# Reading a nanobody's interface with a MoaD/ThiS family protein

An aspartate on one of the target's helices sits in the middle of this binding site, with hydrophobic side chains beside it and charged ones around the rim. The target is a MoaD/ThiS family protein from a Chloroflexota bacterium, and the binder is a nanobody of 121 residues.

Target sequence: MSEIAVRVRYFNVLAVYAGTKQAEVTLPAGTTVRGLLDRLVETNPDAFRRALVRGDALSSYLRVFRNDTLVGADGFDEPVAEGDQFMLFPAIAGGAGV

Starting nanobody: QVQLQESGGGLVQAGGSLRLSCAASRSIFSTYTMNWYRQPPGMQRELVATIGIFGGTKYADSVKGRFTISRDRARNTVYLQMNSLKPEDTGVYYCNALEPRRTPYGRPQYWGQGTQVTVSS

Computed backbone of the complex, before any changes:
């Protein structure tokens, strides 16, 4: 059973809710970007999840970057790779003061 | 409260296909993890497939490549497409919804009543 590791950087209020500015996430090989996001909401506090999901969909203000490229609709179904670098930006700036 | 009802089970020959449905009485929330479990005759219930709030899927090794979980948010329904069925797939299949909210006692769960799948050789 092979696993891979990716690094995720959290910006604005996400860093506050996660309690860290970044995390290394270990995932089974073949896990997609969708699967990564599912893992992140499962392992963080409810406030983190609520910042990413509005109602029944991704927040329209969330931006996900993979290796400095914005993840478009087609990119969410791509498997992540060992050493990938993700950045998550919520549009609502909670900043360090939240 | 979330209420779940499975349908689509039945008797099928080995190699055949079935599509199970799980209808929710309320909107399936984007924040719920949805699962299919099965209970083979005389055995414990086992996880078959999972679909997360962002649509990530996971499968038991015994069904990978043959089963596909999907969600239709507009219809408040989760599906399990089962292809290349084997006698070993026989059992009662249950739909399960797992709340994302954590409590000290775990995440609240909701279960359907189950639908029988019988695969004959």
């Amino acid at each position: 059973m092979s696993e891979i590791a990716v690094r995720v950087r959290y910006f604005n209020v996400l860093a506050v809710y996660a309690g860290t500015k970044q995390a290394e996430v270990t995932l089974p090989a073949g896990t997609t970007v969708r699967g990564l996001l599912d893992r992140l909401v499962e392992t963080n506090p409810d406030a983190f999840r609520r910042a990413l999901v509005r109602g029944d969909a991704l927040s329209s203000y969330l931006r996900v970057f993979r290796n400095d490229t914005l993840v478009g609709a087609d990119g969410f179904d791509e498997p992540v790779a060992e050493g990938d670098q993700f950045m998550l930006f919520p549009a609502i700036a909670g900043g360090a003061g939240v | 409260q979330v209420q779940l009802q499975e349908s689509g089970g039945g008797l099928v020959q080995a190699g055949g296909s079935l599509r199970l449905s799980c209808a929710a009485s309320r909107s399936i929330f984007s924040t719920y993890t949805m699962n299919w479990y099965r209970q083979p005759p005389g055995m414990q219930r086992e996880l078959v497939a999972t679909i997360g709030i962002f649509g990530g899927t996971k499968y038991a090794d015994s069904v990978k490549g043959r089963f596909t979980i999907s969600r239709d948010r507009a219809r408040n329904t989760v599906y399990l497409q089962m292809n290349s069925l084997k006698p070993e797939d026989t059992g009662v299949y249950y739909c399960n919804a797992l709340e994302p909210r954590r409590t000290p006692y775990g995440r609240p769960q909701y279960w359907g009543q189950g639908t029988q799948v019988t695969v004959s050789s």

Every structure here is predicted, and every verdict on binding is computed from those structures, not measured. Residues are numbered sequentially along each chain, without an antibody numbering scheme.

At the start, the binder's CDR2 lies against that aspartate, target D38, while CDR1 reaches target D56 and CDR3 meets target N44, D46 and R49. Each trial makes one substitution in the parent sequence, meaning the best design so far, and is judged against it.

## Trial 1: I53P

Binder I53, in CDR2, rests against target V41 and hydrogen-bonds to D38 through its backbone. If you try I53P, what outcome would you anticipate?

A large decline in predicted binding, with no reliable placement of the nanobody on the target. Proline has no backbone NH to donate, so losing the bond to D38 may be more than this pose can bear. The parent sequence stays.

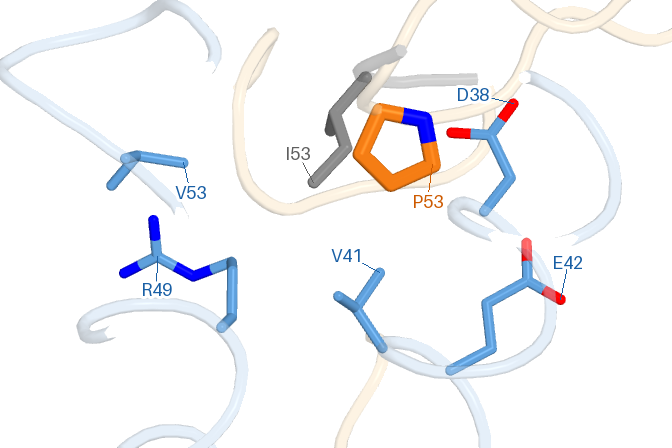
I53P near target D38, V41 and R49, with the old side chain in gray, the new one in orange and target residues in blue. Dashes in these pictures mark polar contacts in a single prediction; the text follows the consensus of the predictions, so the two can differ.

## Trial 2: G55K

Binder G55, also in CDR2, only grazes target R34 and D38. How does G55K look for binding?

Poor: predicted binding deteriorates sharply, and the complex cannot be modelled with confidence. Lysine could in principle pair with D38, but it would also approach the positive R34, and the loop may have no room for it. Glycine is kept.

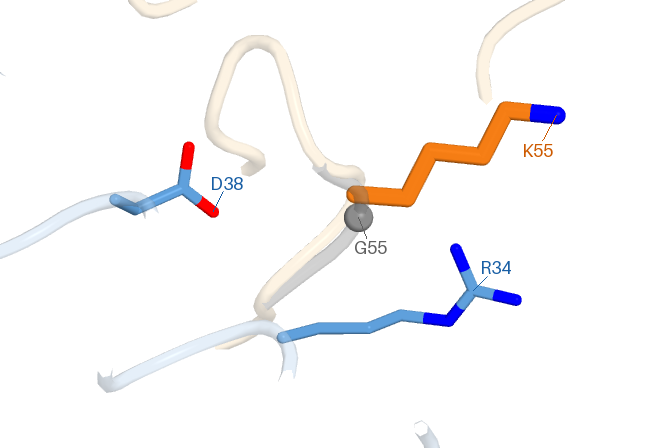
G55K beside target R34 and D38.

## Trial 3: F54Y

The ring of binder F54 lies among target L37, D38, V41, L52, V53 and L58, while its backbone hydrogen-bonds to R34 and D38. Imagine a version that differs only by F54Y. How would its affinity compare?

Its predicted affinity is far lower, and no convincing binding mode emerges. Tyrosine adds just a hydroxyl, but this largely hydrophobic pocket probably offers that group neither space nor a partner. F54 stays.

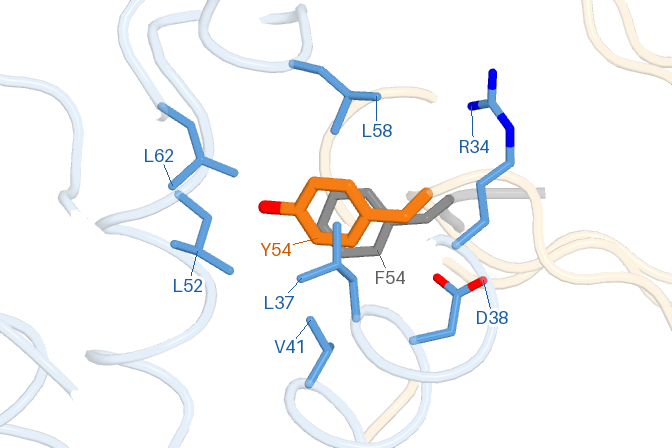
F54Y among target L37, V41, L52 and L58.

## Trial 4: F54D

F54D replaces the same ring, nestled against the target's leucines and valines, with a short acidic side chain. Does it leave binding unchanged?

No, predicted binding drops steeply, and the nanobody's position becomes uncertain. Aspartate would likely leave the pocket mostly empty while burying a negative charge near target D38. The substitution is dropped.

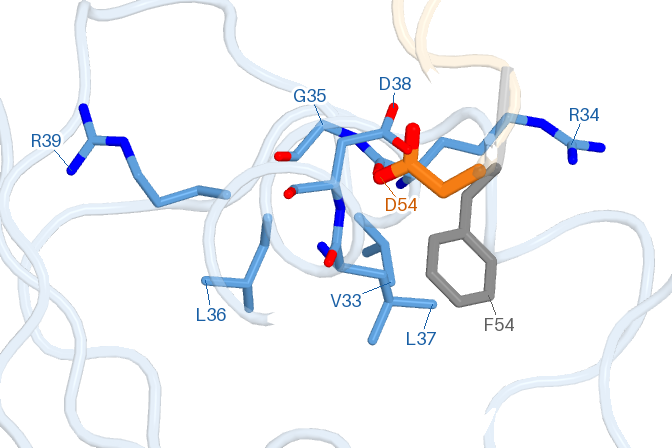
F54D laid onto the parent's pose, near target R34, L37 and D38.

## Trial 5: G55W

G55W puts the largest side chain where the binder's glycine just brushes target R34 and D38. Does it help, hurt or make no difference?

It hurts badly in the prediction, which yields no dependable pose. Failure with both lysine and tryptophan suggests a problem beyond charge: space may be tight, or the loop may need backbone angles that glycine adopts most easily. The parent is unchanged.

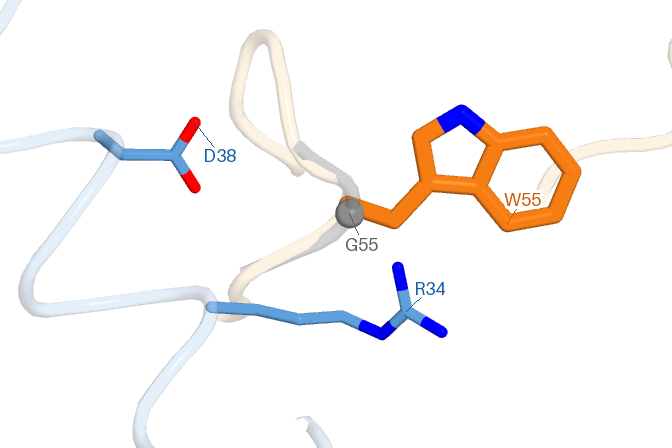
G55W next to target R34 and D38.

## Trial 6: P100V

Binder P100, in CDR3, leans on target R49. Does P100V weaken or strengthen the association?

It strengthens the predicted association. The pose shifts, V100 settles against target V41 and E42, and binder T33 gains a hydrogen bond to E42. Valine offers a branched hydrophobic surface and lifts proline's constraint on the backbone, which may let the nanobody sit better on the helix. P100V enters the parent sequence.

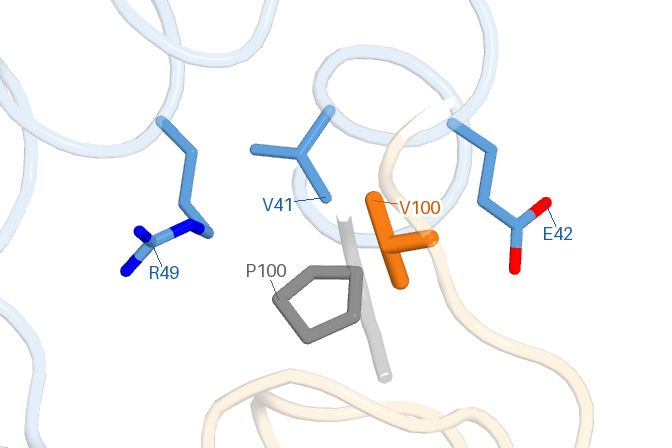
P100V with target V41, E42 and R49.

## Trial 7: I53P

In the parent carrying V100, binder I53 touches target R49 as well as V41, and its backbone still bonds to D38. What would you anticipate from I53P in this setting?

A large improvement in predicted binding. P53 gives up the hydrogen bond and fits against D38 and V41. Elsewhere, binder F29 meets target D56, binder S30 hydrogen-bonds to R49, and binder R107 forms a salt bridge with E42.

The only difference from trial 1 is V100, so proline's value depends on its background. Perhaps in the shifted pose a compact, rigid residue lets the other loops close in, outweighing the lost bond. I53P is carried forward alongside P100V.

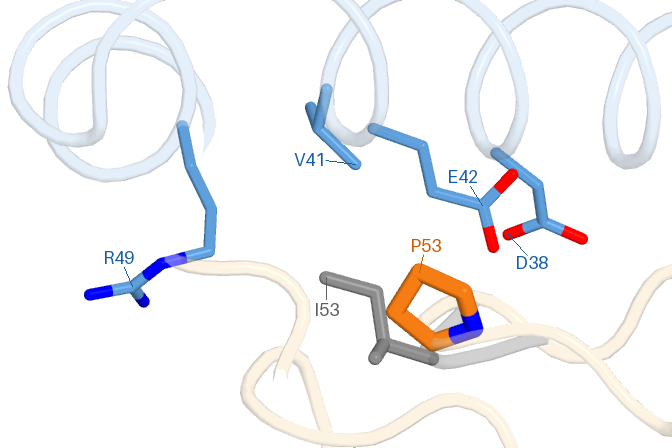
I53P in the V100 background, with target D38, V41, E42 and R49.

## Trial 8: G55Y

Binder G55, now close to a proline in its loop, still makes only glancing contact with target R34 and D38. How does G55Y look here?

Poor, with much weaker predicted binding and no trustworthy docking arrangement. The new background apparently makes no more allowance for a bulky side chain than the old one did. Glycine remains.

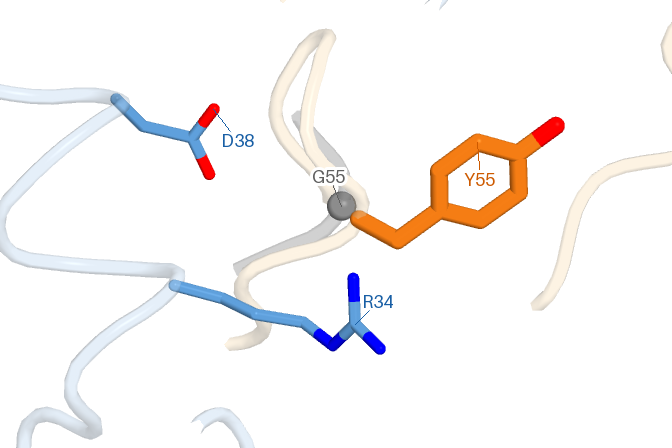
G55Y alongside target R34 and D38.

## Trial 9: S30R

Binder S30, in CDR1, hydrogen-bonds to target R49. Picture the parent with S30R as its only change. How would the affinities compare?

The variant's computed affinity is far lower. R30 lies against target V53 and D56 and bonds to the backbone of D56, but the link to R49 is gone, as is binder F29's contact with D56. A long, positive side chain probably cannot take serine's place beside another arginine. S30 is retained.

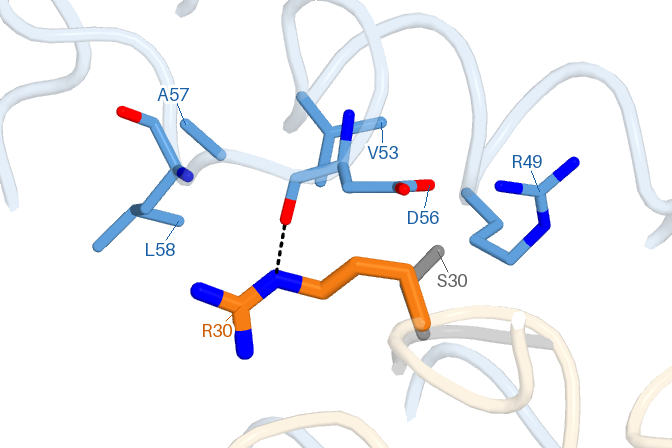
S30R near target R49, V53 and D56.

## Trial 10: G52S

Binder G52, in CDR2, has only marginal contact with target D38. Does a substitution as small as G52S leave binding unchanged?

No, predicted binding falls a long way, and the model finds no secure pose. Serine might seem a natural partner for aspartate, but even its small side chain may crowd the loop or change its shape. G52 stays.

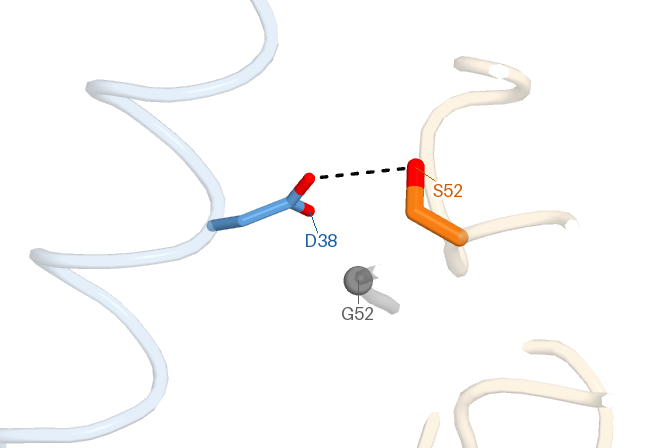
G52S beside target D38.

## Trial 11: R101M

Binder R101, in CDR3, lies against target D46. Would you rate R101M as helpful, harmful or neutral?

Harmful: predicted binding weakens. M101 still touches D46, so the contacts alone do not explain the loss. Arginine's charge may attract the aspartate even without a salt bridge, something methionine cannot do. The parent keeps R101.

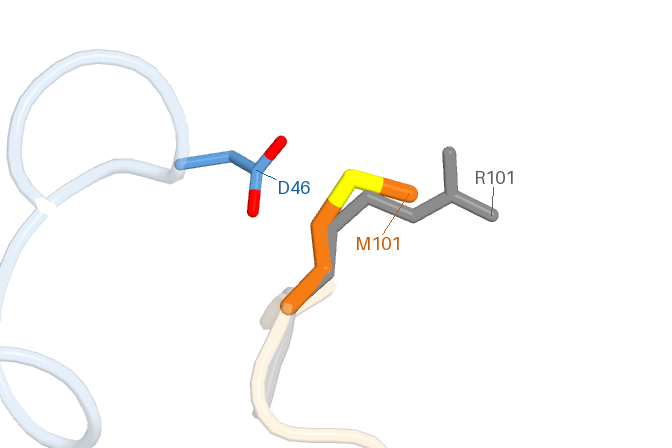
R101M against target D46.

## Trial 12: P53F

Binder P53 sits against target D38 and V41. Does P53F weaken or strengthen the association?

It greatly weakens it in the prediction. F53 restores the backbone bond to D38 and reaches target R49 and V53, but the contacts gained in trial 7 vanish: binder F29 with D56, S30 with R49 and R107 with E42. Like isoleucine, phenylalanine extends toward R49, and its bulk may hold the other loops away. Proline stays.

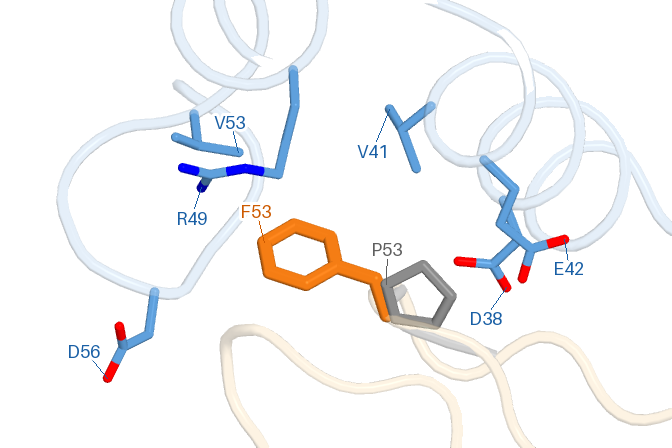
P53F with target D38, V41, R49 and V53.

## Trial 13: R107K

Binder R107, in CDR3, makes a salt bridge with target E42. If you try R107K, which keeps the charge, what would you anticipate?

A decline in predicted binding. K107 hardly reaches E42, and the salt bridge is lost. Arginine's extra length and broad guanidinium group seem necessary to span the gap, so R107 is kept.

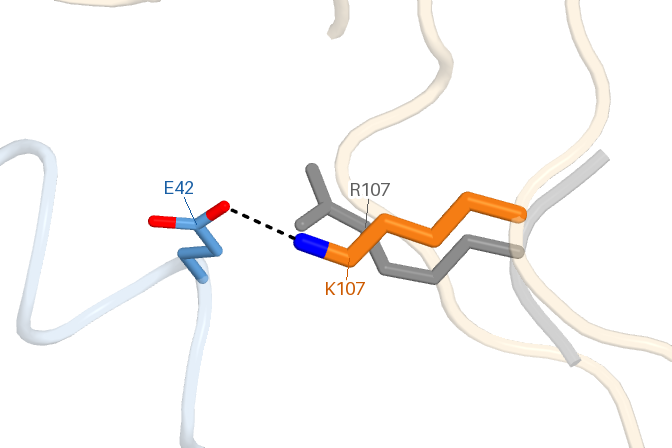
R107K near target E42.

## Trial 14: G55L

G55L offers an aliphatic side chain where the binder's glycine skims target R34 and D38. How does it look for binding?

Poor: computed binding deteriorates severely, with no well-defined pose. Charged, aromatic and aliphatic replacements all fare alike, which points to a need for glycine's size or flexibility, although small side chains are untested. The parent stands.

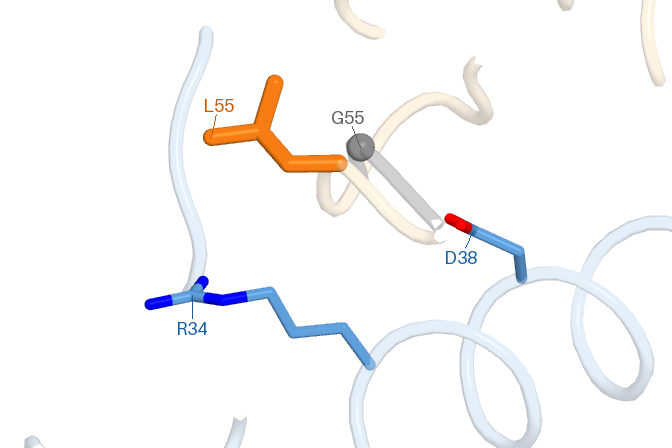
G55L close to target R34 and D38.

## Trial 15: S30D

Imagine a version in which S30D turns the binder's serine, hydrogen-bonded to target R49, into an acid. How would its affinity compare?

It is predicted to be much lower. Instead of pairing with R49, D30 bonds to the backbone of target A57 and lies against the like-charged D56. Binder F29 loses D56, and binder F54 trades target L58 for A57 and L62. With both charges faring badly, a small neutral residue seems the best fit between R49 and D56. Serine stays.

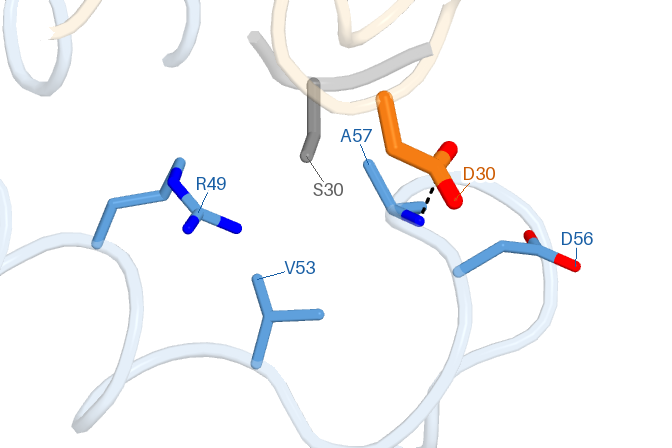
S30D among target R49, D56 and A57.

## Trial 16: R101S

R101S puts a short polar side chain where the binder's arginine rests on target D46. Does that leave binding unchanged?

No, modelled binding goes down, even though S101 keeps the contact and adds a hydrogen bond to D46. Serine and methionine both lack a positive charge, which supports the idea that electrostatic attraction matters here. R101 is retained.

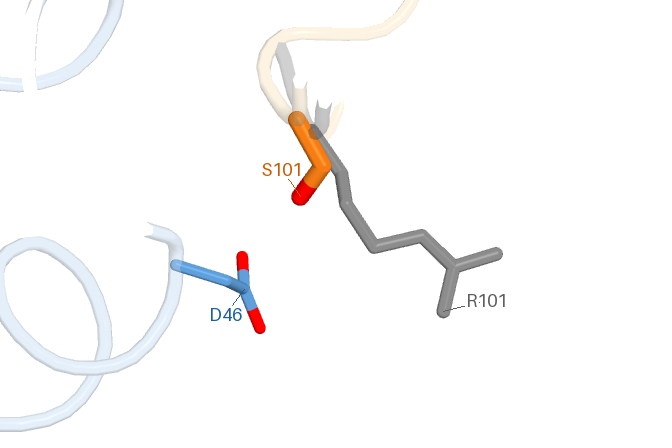
R101S next to target D46.

## Trial 17: T33R

Binder T33, in CDR1, hydrogen-bonds to target E42. Does T33R help, hurt or make no difference?

It helps predicted binding. R33 forms a salt bridge with E42, and an unfavorable approach between binder K58 and target R39, both positive, disappears. Either change could contribute, and arginine is well suited to this acidic stretch of helix. T33R joins the parent sequence.

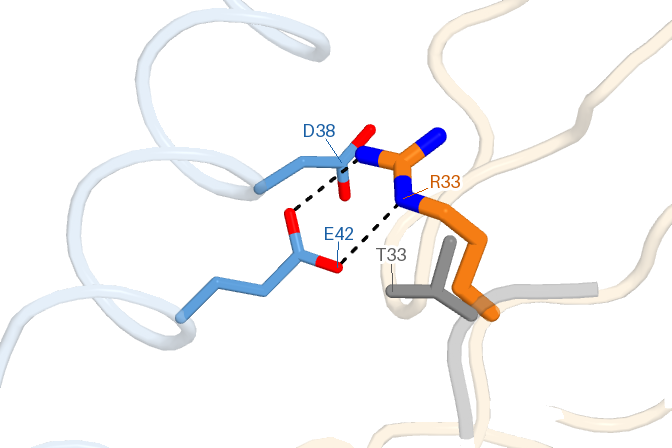
T33R with target D38 and E42.

## Trial 18: R33M

Binder R33 now holds a salt bridge to target E42. Does R33M, long but uncharged, weaken or strengthen the association?

It weakens the predicted association. M33 touches E42 without pairing with it, and binder K58 again comes close to target R39. Binder P53 also loses contact with V41, and V100 with E42. Length alone appears unable to replace the charge, so R33 stays.

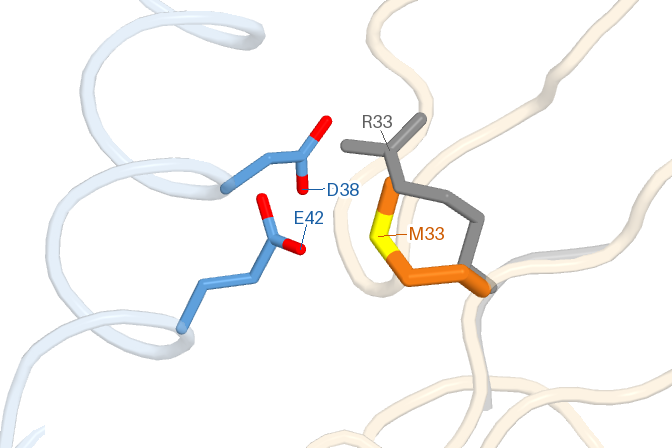
R33M near target D38 and E42.

## Trial 19: F54K

Binder F54 still fills the pocket lined by target L37, V41, L52, V53 and L58, with its backbone bonded to R34 and D38. What would you anticipate from F54K?

A steep decline in predicted binding, with no credible pose. Despite the acidic D38 nearby, lysine would probably bury its charge among hydrophobic residues. Like tyrosine and aspartate, it brings polarity to a pocket that seems to reject it. F54 is kept.

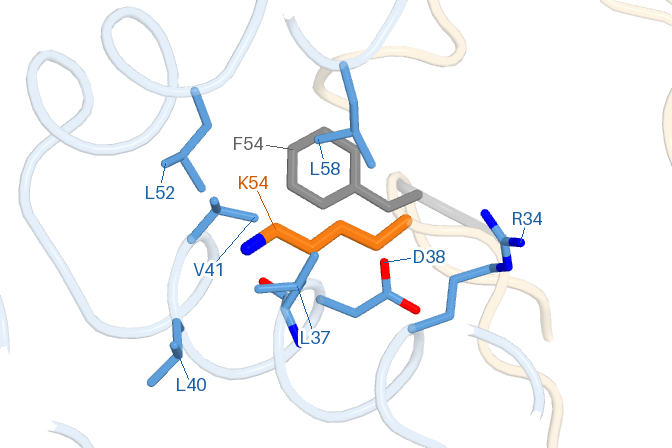
F54K laid onto the parent's pose, among target L37, D38, V41, L52 and L58.

## The best design

The best design carries T33R, I53P and P100V. Its predicted binding is far better than that of the starting nanobody, and its interface is modelled with confidence.

Final nanobody: QVQLQESGGGLVQAGGSLRLSCAASRSIFSTYRMNWYRQPPGMQRELVATIGPFGGTKYADSVKGRFTISRDRARNTVYLQMNSLKPEDTGVYYCNALEVRRTPYGRPQYWGQGTQVTVSS

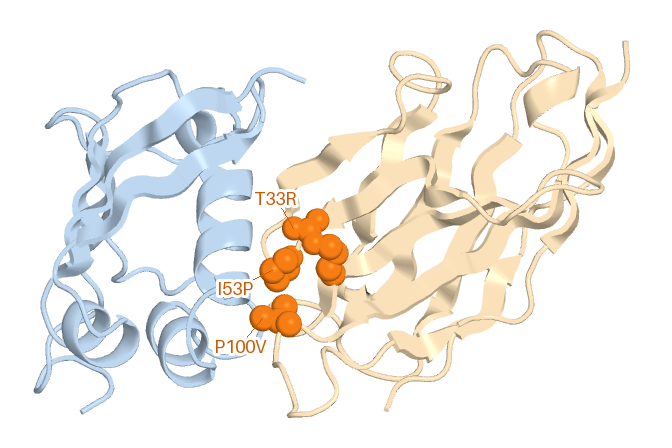
The whole final complex, with the target in pale blue, the binder in pale orange and the side chains that differ from the start as orange spheres.

## What this target wants

The predictions favor a CDR2 anchor, with phenylalanine at binder position 54 filling the pocket of target L37, V41, L52, V53 and L58, and the backbones of binder F54 and G56 bonding to target D38. They favor glycine at binder positions 52 and 55. Valine at 100 and proline at 53 cover target V41 and E42, though the proline pays off only once the valine is present.

Around that core, the models prefer arginines facing the target's acids: binder R33 and R107 paired with E42, and R101 beside D46. They also prefer a small, neutral serine at binder position 30 to bond with target R49. Binder S27, F29 and framework R73 meet target D56, and binder R102 meets E42 and T43, but those positions are untested.

The predictions argue against polar groups at binder position 54, side chains at 52 or 55, bulk at 53, either charge at 30, neutral residues at 33 or 101, and lysine at 107. A new hydrogen bond is not enough to improve predicted binding if it costs a useful charge or unsettles the neighboring loops.